# Nanobody mutations at the surface of an Aha1-like domain

The target is an Activator of Hsp90 ATPase homologue 1/2-like C-terminal domain-containing protein from Bacteroidota, or one domain of it: MKTIEQKFQFNASAVTIYNMLMDSEKHSAFTESECEISAEVDGAFTAYNGYINGKNVELVNGKKIVQPWTCTDFPHDHFSTLTFNLEDNSNGCELHFTQTNVPDNQYDAINEGWFEHYWDKMEVYANEII

The starting binder is a 120-residue nanobody (VHH): QVQLQESGGGLVQAGGSLRLSCAASGRTSRYSPRAWFRQTPGKEREFVAAIFGRRDTTLYADSVKGRLTISRGNAKNTVSLQMNVLKPDDTAVYYCAAPGPFSLEDYAYWGQGTQVTVSS

In silico complex, binder last:
Amino acid sequence: MKTIEQKFQFNASAVTIYNMLMDSEKHSAFTESECEISAEVDGAFTAYNGYINGKNVELVNGKKIVQPWTCTDFPHDHFSTLTFNLEDNSNGCELHFTQTNVPDNQYDAINEGWFEHYWDKMEVYANEII
Amino acid sequence: QVQLQESGGGLVQAGGSLRLSCAASGRTSRYSPRAWFRQTPGKEREFVAAIFGRRDTTLYADSVKGRLTISRGNAKNTVSLQMNVLKPDDTAVYYCAAPGPFSLEDYAYWGQGTQVTVSS
Repeated sequence: MKTIEQKFQFNASAVTIYNMLMDSEKHSAFTESECEISAEVDGAFTAYNGYINGKNVELVNGKKIVQPWTCTDFPHDHFSTLTFNLEDNSNGCELHFTQTNVPDNQYDAINEGWFEHYWDKMEVYANEII
Repeated sequence: QVQLQESGGGLVQAGGSLRLSCAASGRTSRYSPRAWFRQTPGKEREFVAAIFGRRDTTLYADSVKGRLTISRGNAKNTVSLQMNVLKPDDTAVYYCAAPGPFSLEDYAYWGQGTQVTVSS
């Protein structure tokens, strides 16, 4: 099992990025896929037309999200754990992202996939709504 | 869902050049993986070239190495295939492809294809 750790600078505030991750309409808009998110502790979520599912286990509005997370490419009943930490700065906000318990054979695809399917798309979307 | 559109195909004499382009519509990352495949009638699609990752790593089929070059285009959300020193054996329909979420190799999205015909 491997751990992914990434940092990404957004041009939008931490609360803006938090809402993009936690609001079904915003999440669906930037991914251009079906996403359903219950934005509560113990609330379930799906993303990318059901390819991704999980639930929220810790939420600090505009600051922190912790989610057990799986996708259809993971082994049956295997969950990784995501942690999003968002901090405002002079240029917008910085995300410090970790994902623990990643299967070894999925690490490369998942690691690159966060940039392709999330950070870059979120940056484009955030720039459109500013 | 990404939609892909190829352009730049046509008829060219052996030894000539063509530049194919693949435009992606929808919300895509500028670092999204893209690949070119080709297919002749009655055969399976054959890998040609791919570009992926934040460092724009490229891969080529041995049959085209040194003659074809994949790159990201100047227009947003485009990928190009520069094809030089074309041979009649390069005649095929060329498809642009993109992988599904969190995949580097499982191509889920395909364009309609563009015909390349190389005359002897």

The site is largely helical, with a hydrophobic pocket and many acidic residues. F102 in the binder's CDR3 sits among target Y51, I52, W69, I110, W114 and Y118. CDR1 lies along target E116 and D120 and reaches E128, while R54 in CDR2 forms a salt bridge with target E112.

The structures and binding effects described here are all predictions; none come from measurements. Numbering is sequential along each chain and follows no antibody scheme. Each variant is compared with its parent, the best design up to that point.

## 1. S29->R and G53->P

In CDR1, S29 lies against target E116 and hydrogen-bonds to D120; in CDR2, G53 grazes target E112. Together, the mutations make the binder's predicted binding worse, and the parent stays. No reliable pose emerges. Arginine may crowd the interface or proline may distort CDR2, but their effects cannot be separated.

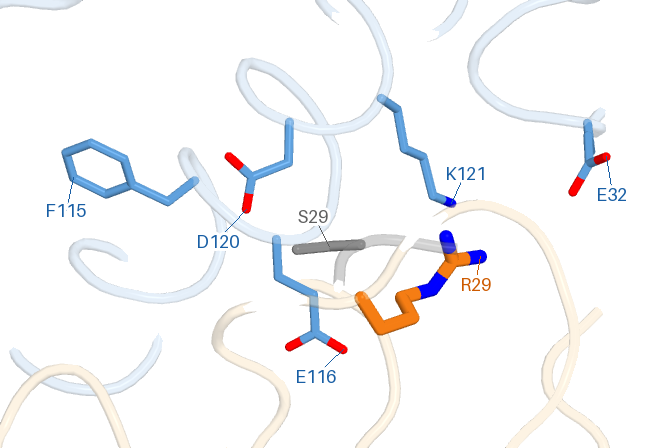
S29->R near target E116 and D120, with the old side chain gray, the new one orange and target residues blue. Here and below, any dashes link polar atoms that lie close in one sampled model; the description keeps to bonds found in a majority of the models.

## 2. L104->Y

L104 in CDR3 rests on target A109. In the L104->Y variant, the binder's modelled hold on the target is stronger, and the mutation is carried forward. Tyrosine keeps that contact and hydrogen-bonds to target E116, as the backbone of binder G53 now does too. A ring with a polar tip probably suits this boundary between nonpolar and acidic surface.

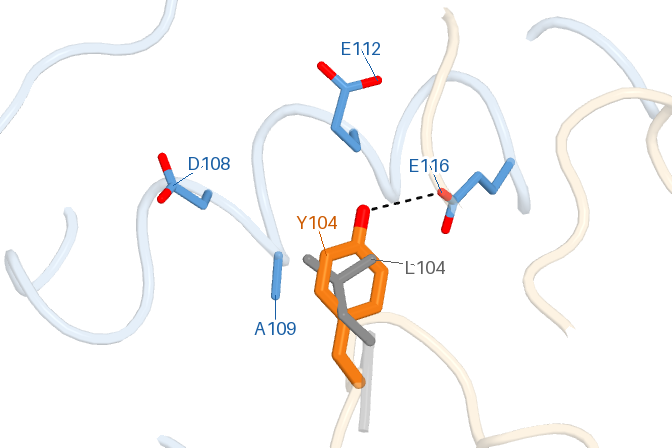
L104->Y beside target A109 and E116.

## 3. F102->Y

Binder F102 fills the target's hydrophobic pocket, and its backbone hydrogen-bonds to target H117. In the F102->Y variant, the computed bond with the target is far weaker than in the parent, so phenylalanine stays. The variant cannot be placed with confidence. The pocket likely offers the added hydroxyl too little room, or no partner to compensate for burying it.

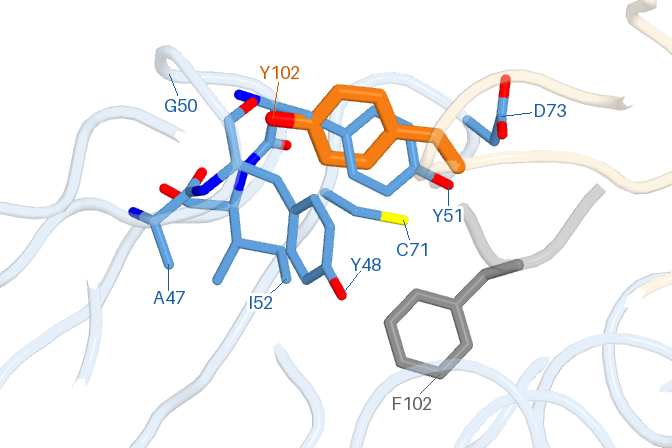
F102->Y laid onto the parent's pose, near target Y48, Y51 and I52.

## 4. R27->L and Y31->I

In CDR1, R27 lies against target F30, E32, K121 and Y125 and forms a salt bridge with E128. Binder Y31 covers target F115, E116 and D120. The pair is predicted to make binding far worse and is dropped. There is no dependable pose. Leucine cannot supply the salt bridge, a plausible cost, but losing the ring at binder position 31 may also matter.

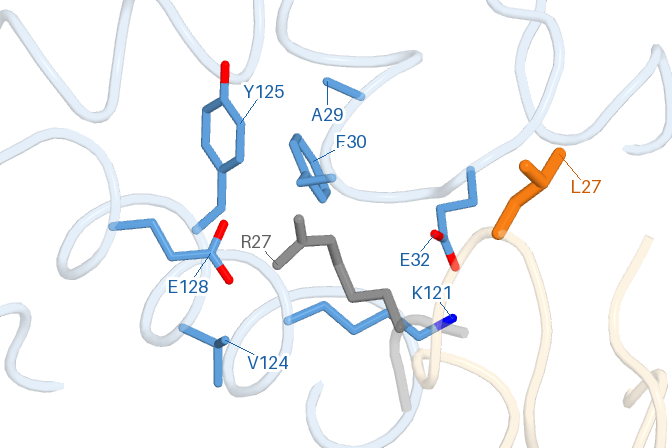
R27->L laid onto the parent's pose, near target F30, Y125 and E128.

## 5. Y31->H

Binder Y31, which contacts target F115, E116 and D120, now changes alone. In the Y31->H variant, the binder's expected hold is about unchanged, and the parent is retained. Histidine only brushes target E116 and D120, and binder R30 loses its backbone hydrogen bond to D120. The full tyrosine contact appears dispensable.

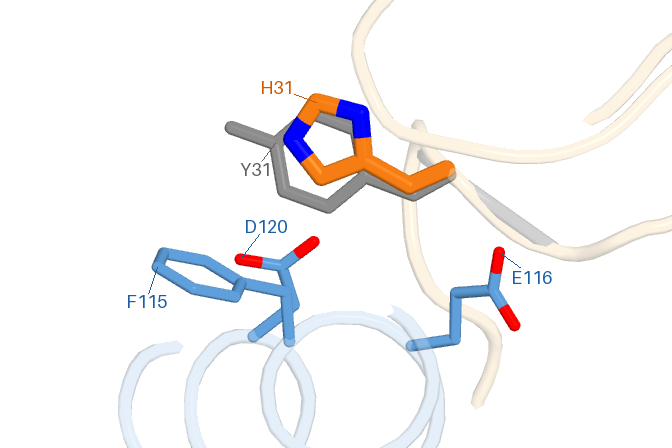
Y31->H beside target F115, E116 and D120.

## 6. S29->L

Binder S29 sits against target E116 and D120, hydrogen-bonding to the latter. With S29->L, the modelled bond with the target is far weaker than in the parent, which stays. No trustworthy pose results. Leucine is bulkier and has no hydroxyl, so it probably fits poorly into a tight spot between carboxylates.

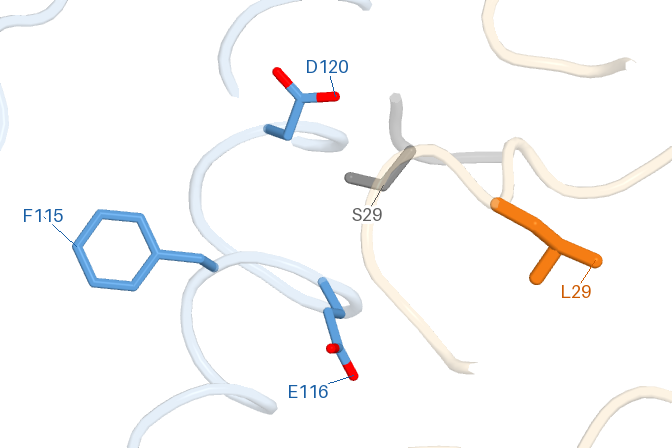
S29->L laid onto the parent's pose, near target E116 and D120.

## 7. Y104->S and D106->R

In CDR3, Y104 contacts target A109 and hydrogen-bonds to E116, while D106 lies near the like charge of target D73. These mutations make computed binding far worse, and neither is kept.

Binder R106 gains a salt bridge with target D73, but S104 makes no lasting contact, and binder G53 loses its hydrogen bond to target E116. Losing the tyrosine may outweigh the new charge pair, although neither mutation is tested alone.

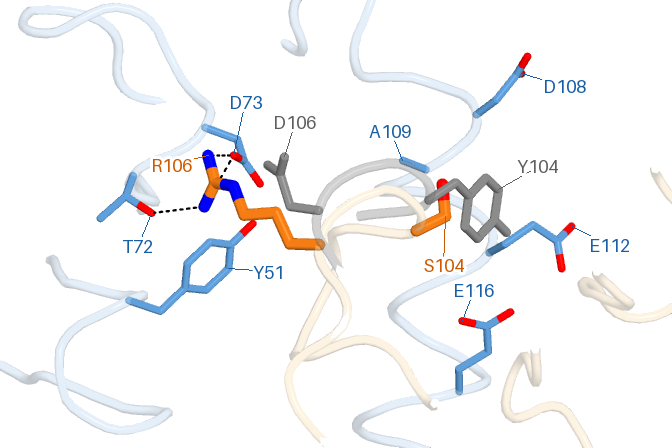
Y104->S and D106->R with target D73, A109 and E116.

## 8. Y31->N

The ring of binder Y31 lies across target F115, E116 and D120. In the Y31->N variant, the binder's predicted hold is weaker, so tyrosine remains. Asparagine just skims target E116 and D120. Binder R30 loses its backbone bond to D120, and Y104 gains contact with target D108. Histidine has the same losses without the penalty, so the contacts do not explain the difference; an aromatic ring may help shape CDR1.

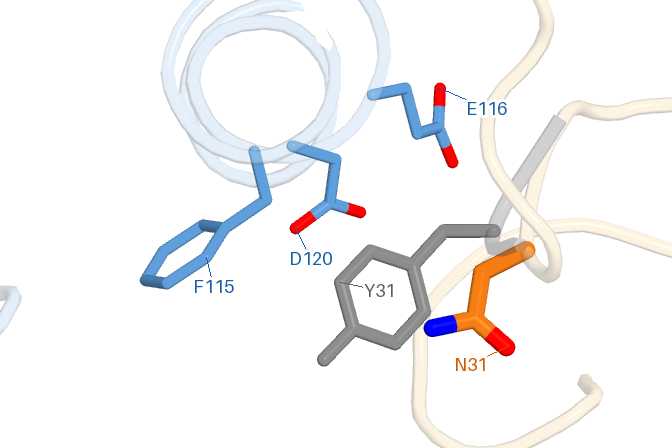
Y31->N beside target F115, E116 and D120.

## 9. G100->R and D106->N

In CDR3, G100 hardly reaches target H117, and D106 sits near the negative charge of target D73. In this variant, the expected bond with the target is stronger than in the parent, and both mutations are carried forward.

Binder R100 leans on target Y51 and forms a salt bridge with D73, to which binder N106 also hydrogen-bonds. Exchanging repulsion for attraction likely explains the gain, though the share of each mutation is unknown.

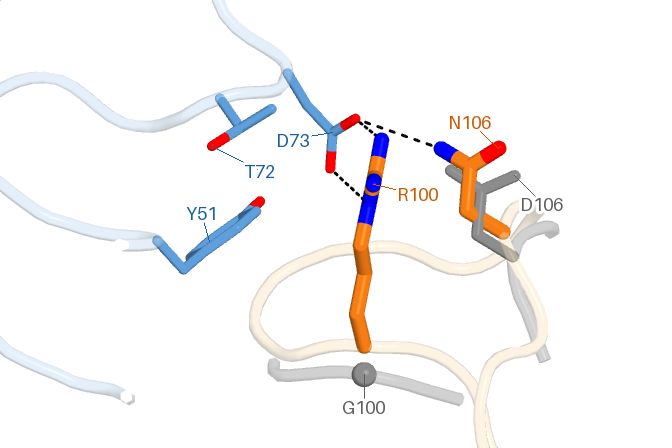
G100->R and D106->N with target Y51, T72 and D73.

## 10. Y104->F

In the new parent, binder Y104 rests on target A109. Y104->F makes modelled binding worse and is not kept. Phenylalanine contacts target D108, A109 and E112, and binder S32 gains a hydrogen bond to target E116. However, binder Q1, R27 and R30 lose contacts with target E32, Y125 and D120, respectively. The hydroxyl seems useful, but this parent shows no hydrogen bond from it, so the reason is uncertain.

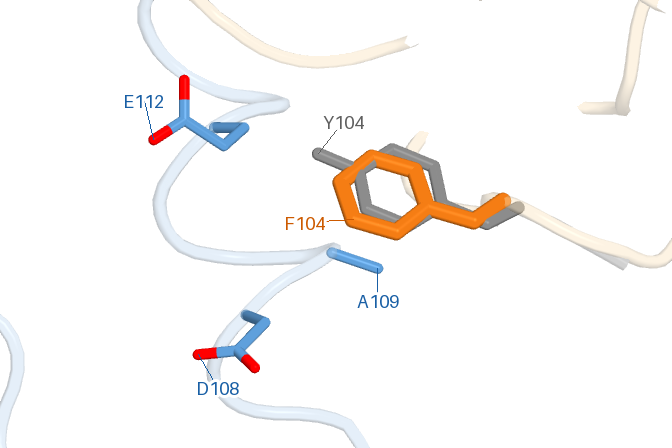
Y104->F beside target D108, A109 and E112.

## 11. Y31->H

This mutation recurs in a parent where binder Y31 contacts target F115 and D120. The binder's computed hold is essentially unchanged, and the parent stays. Histidine lightly touches target E116 and D120, while binder R30 loses its packing and salt bridge with D120. A smaller aromatic ring again seems sufficient.

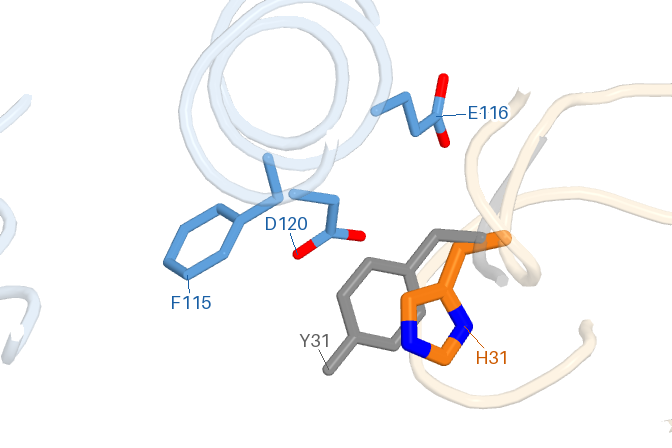
Y31->H with target F115, E116 and D120.

## 12. S29->N and S103->K

Binder S29 hydrogen-bonds to target D120 next to E116, and S103 in CDR3 grazes target D73 and A109. In this variant, the predicted bond with the target is far weaker than in the parent, and both mutations are discarded. The pose is unresolved. Crowding at binder position 29 would fit the arginine and leucine results, but the lysine could also contribute.

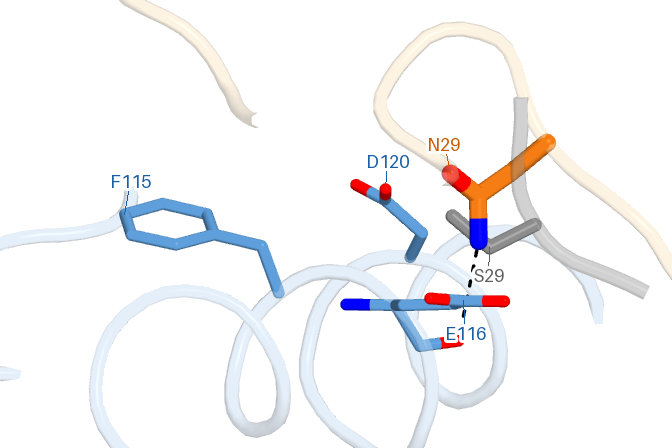
S29->N near target F115, E116 and D120.

## 13. R100->E and N106->S

Binder R100 contacts target Y51 and pairs with D73, which also takes a hydrogen bond from binder N106. The mutations are expected to make binding worse, so the parent stands. Binder E100 still touches Y51 and S106 still bonds to D73, but the salt bridge is gone, as is binder R30's packing against target D120. Charge reversal near D73 is the likelier cause, though it is not isolated.

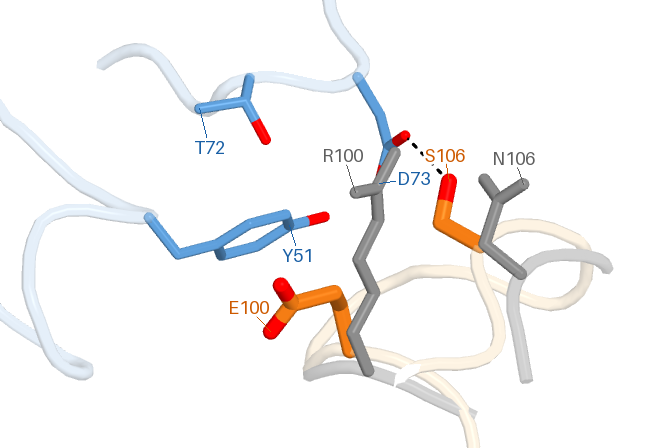
R100->E and N106->S with target Y51, T72 and D73.

## 14. P101->S

P101 in CDR3 nestles against target Y48, Y51 and H117, with a backbone hydrogen bond to Y51. In the P101->S variant, the binder's modelled hold is far weaker, and proline stays.

Serine packs only against target Y51, and its backbone bonds to H117 instead. Binder R100 loses target Y51 and D73, and binder Q1 loses target E32. Proline probably both fits the aromatic surface and holds the loop in shape.

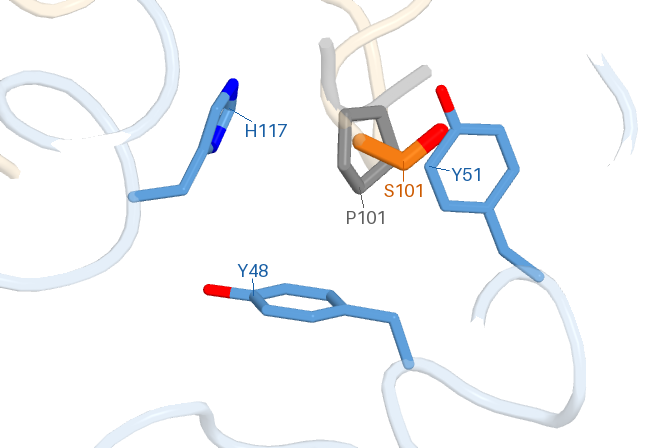
P101->S among target Y48, Y51 and H117.

## 15. Y31->E

Binder Y31 rests against target F115 and D120. With Y31->E, the computed bond with the target is weaker than in the parent, which is retained. Glutamate places a negative charge near D120, and repulsion plausibly unsettles CDR1. Binder R30 loses its packing and salt bridge there and R27 leaves target Y125, although binder Y104 gains contact with target D108.

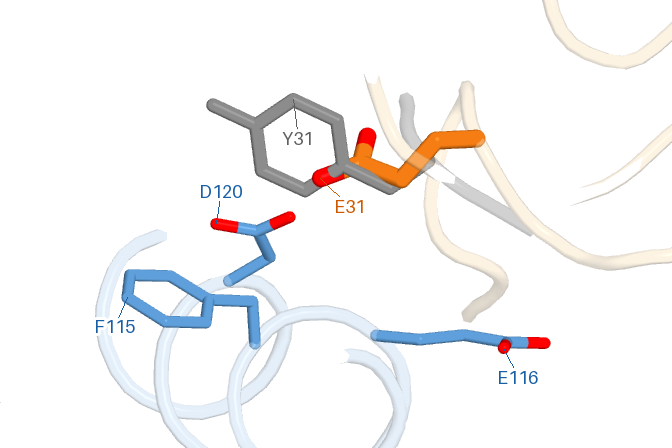
Y31->E beside target F115, E116 and D120.

## 16. S103->T

Binder S103 makes only glancing contact with target D73 and A109. S103->T makes predicted binding better and is carried forward. Threonine settles against target D73, and neighboring binder Y104 gains packing against target E116. The added methyl group probably fills a small gap or steadies the loop.

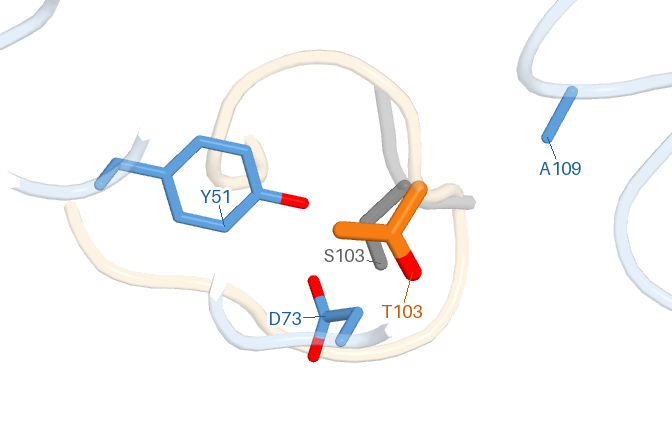
S103->T near target Y51, D73 and A109.

## 17. G26->E

G26 in CDR1 scarcely meets target E32. In the G26->E variant, the binder's expected hold is about the same, and the parent stays. Glutamate finds no stable partner, and binder R27 loses its packing against target F30. The position seems peripheral enough to tolerate the charge.

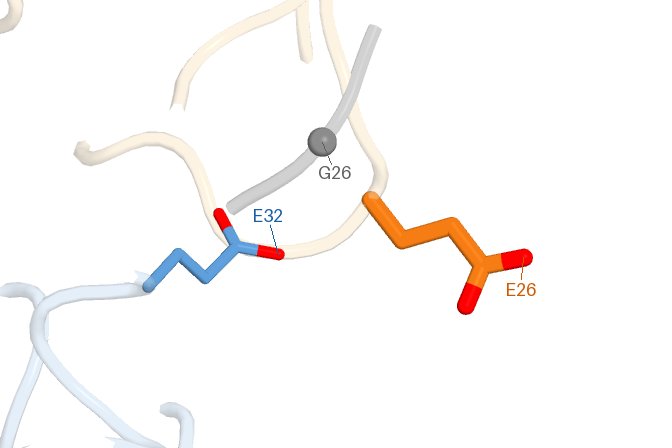
G26->E near target E32.

## 18. F52->S

F52 in CDR2 only brushes target E116. In the F52->S variant, the modelled bond with the target is far weaker than in the parent, so phenylalanine remains.

Serine touches E116 just as lightly, but binder R30 loses its contacts with target D120, while binder Y104 gains hydrogen bonds to target D108 and E112. Direct contacts do not explain the loss; the ring may support the binder's own loops.

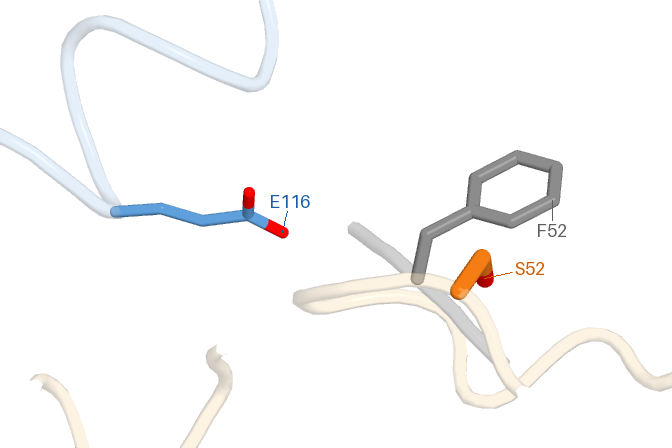
F52->S near target E116.

## The resulting design

The best design overall is variant 16, which carries G100->R, S103->T, L104->Y and D106->N: QVQLQESGGGLVQAGGSLRLSCAASGRTSRYSPRAWFRQTPGKEREFVAAIFGRRDTTLYADSVKGRLTISRGNAKNTVSLQMNVLKPDDTAVYYCAAPRPFTYENYAYWGQGTQVTVSS

Its predicted binding is far better than that of the starting design, and its interface is modelled with moderate confidence.

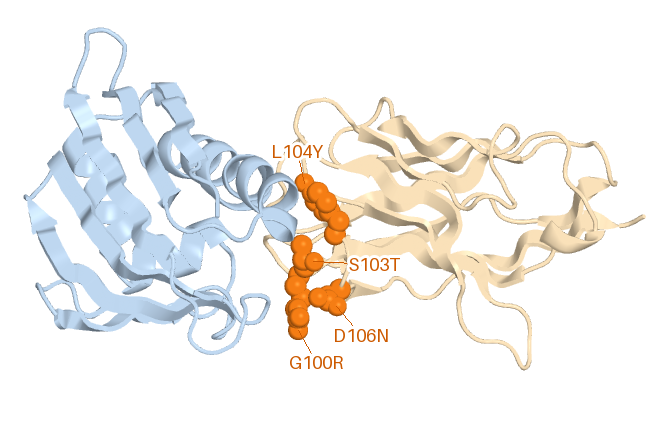
The whole final complex, with the target pale blue, the binder pale orange and side chains that differ from the start as orange spheres.

## What this target wants from a binder

The predictions favor a CDR3 with a nonpolar center: rigid P101 against target Y48, Y51 and H117, and F102 in the hydrophobic pocket. Around it, they favor partners for the target's acids. Positive R100 with neutral, polar N106, along with compact T103, surrounds target D73, while Y104 offers a ring and a hydroxyl to target A109 and E116.

In the other loops, the favored design keeps small, hydrogen-bonding S29 at target D120, and arginines at binder positions 27, 30 and 54 facing target E128, D120 and E112. Binder position 31 accepts tyrosine or histidine, and F52 is worth keeping despite its slight target contact.

On the binder, the predictions argue against adding a hydroxyl at 102 or removing it at 104, enlarging residue 29, putting asparagine or glutamate at 31, and replacing P101 or F52 with serine. Acidic side chains close to target D73 or D120 also appear best avoided.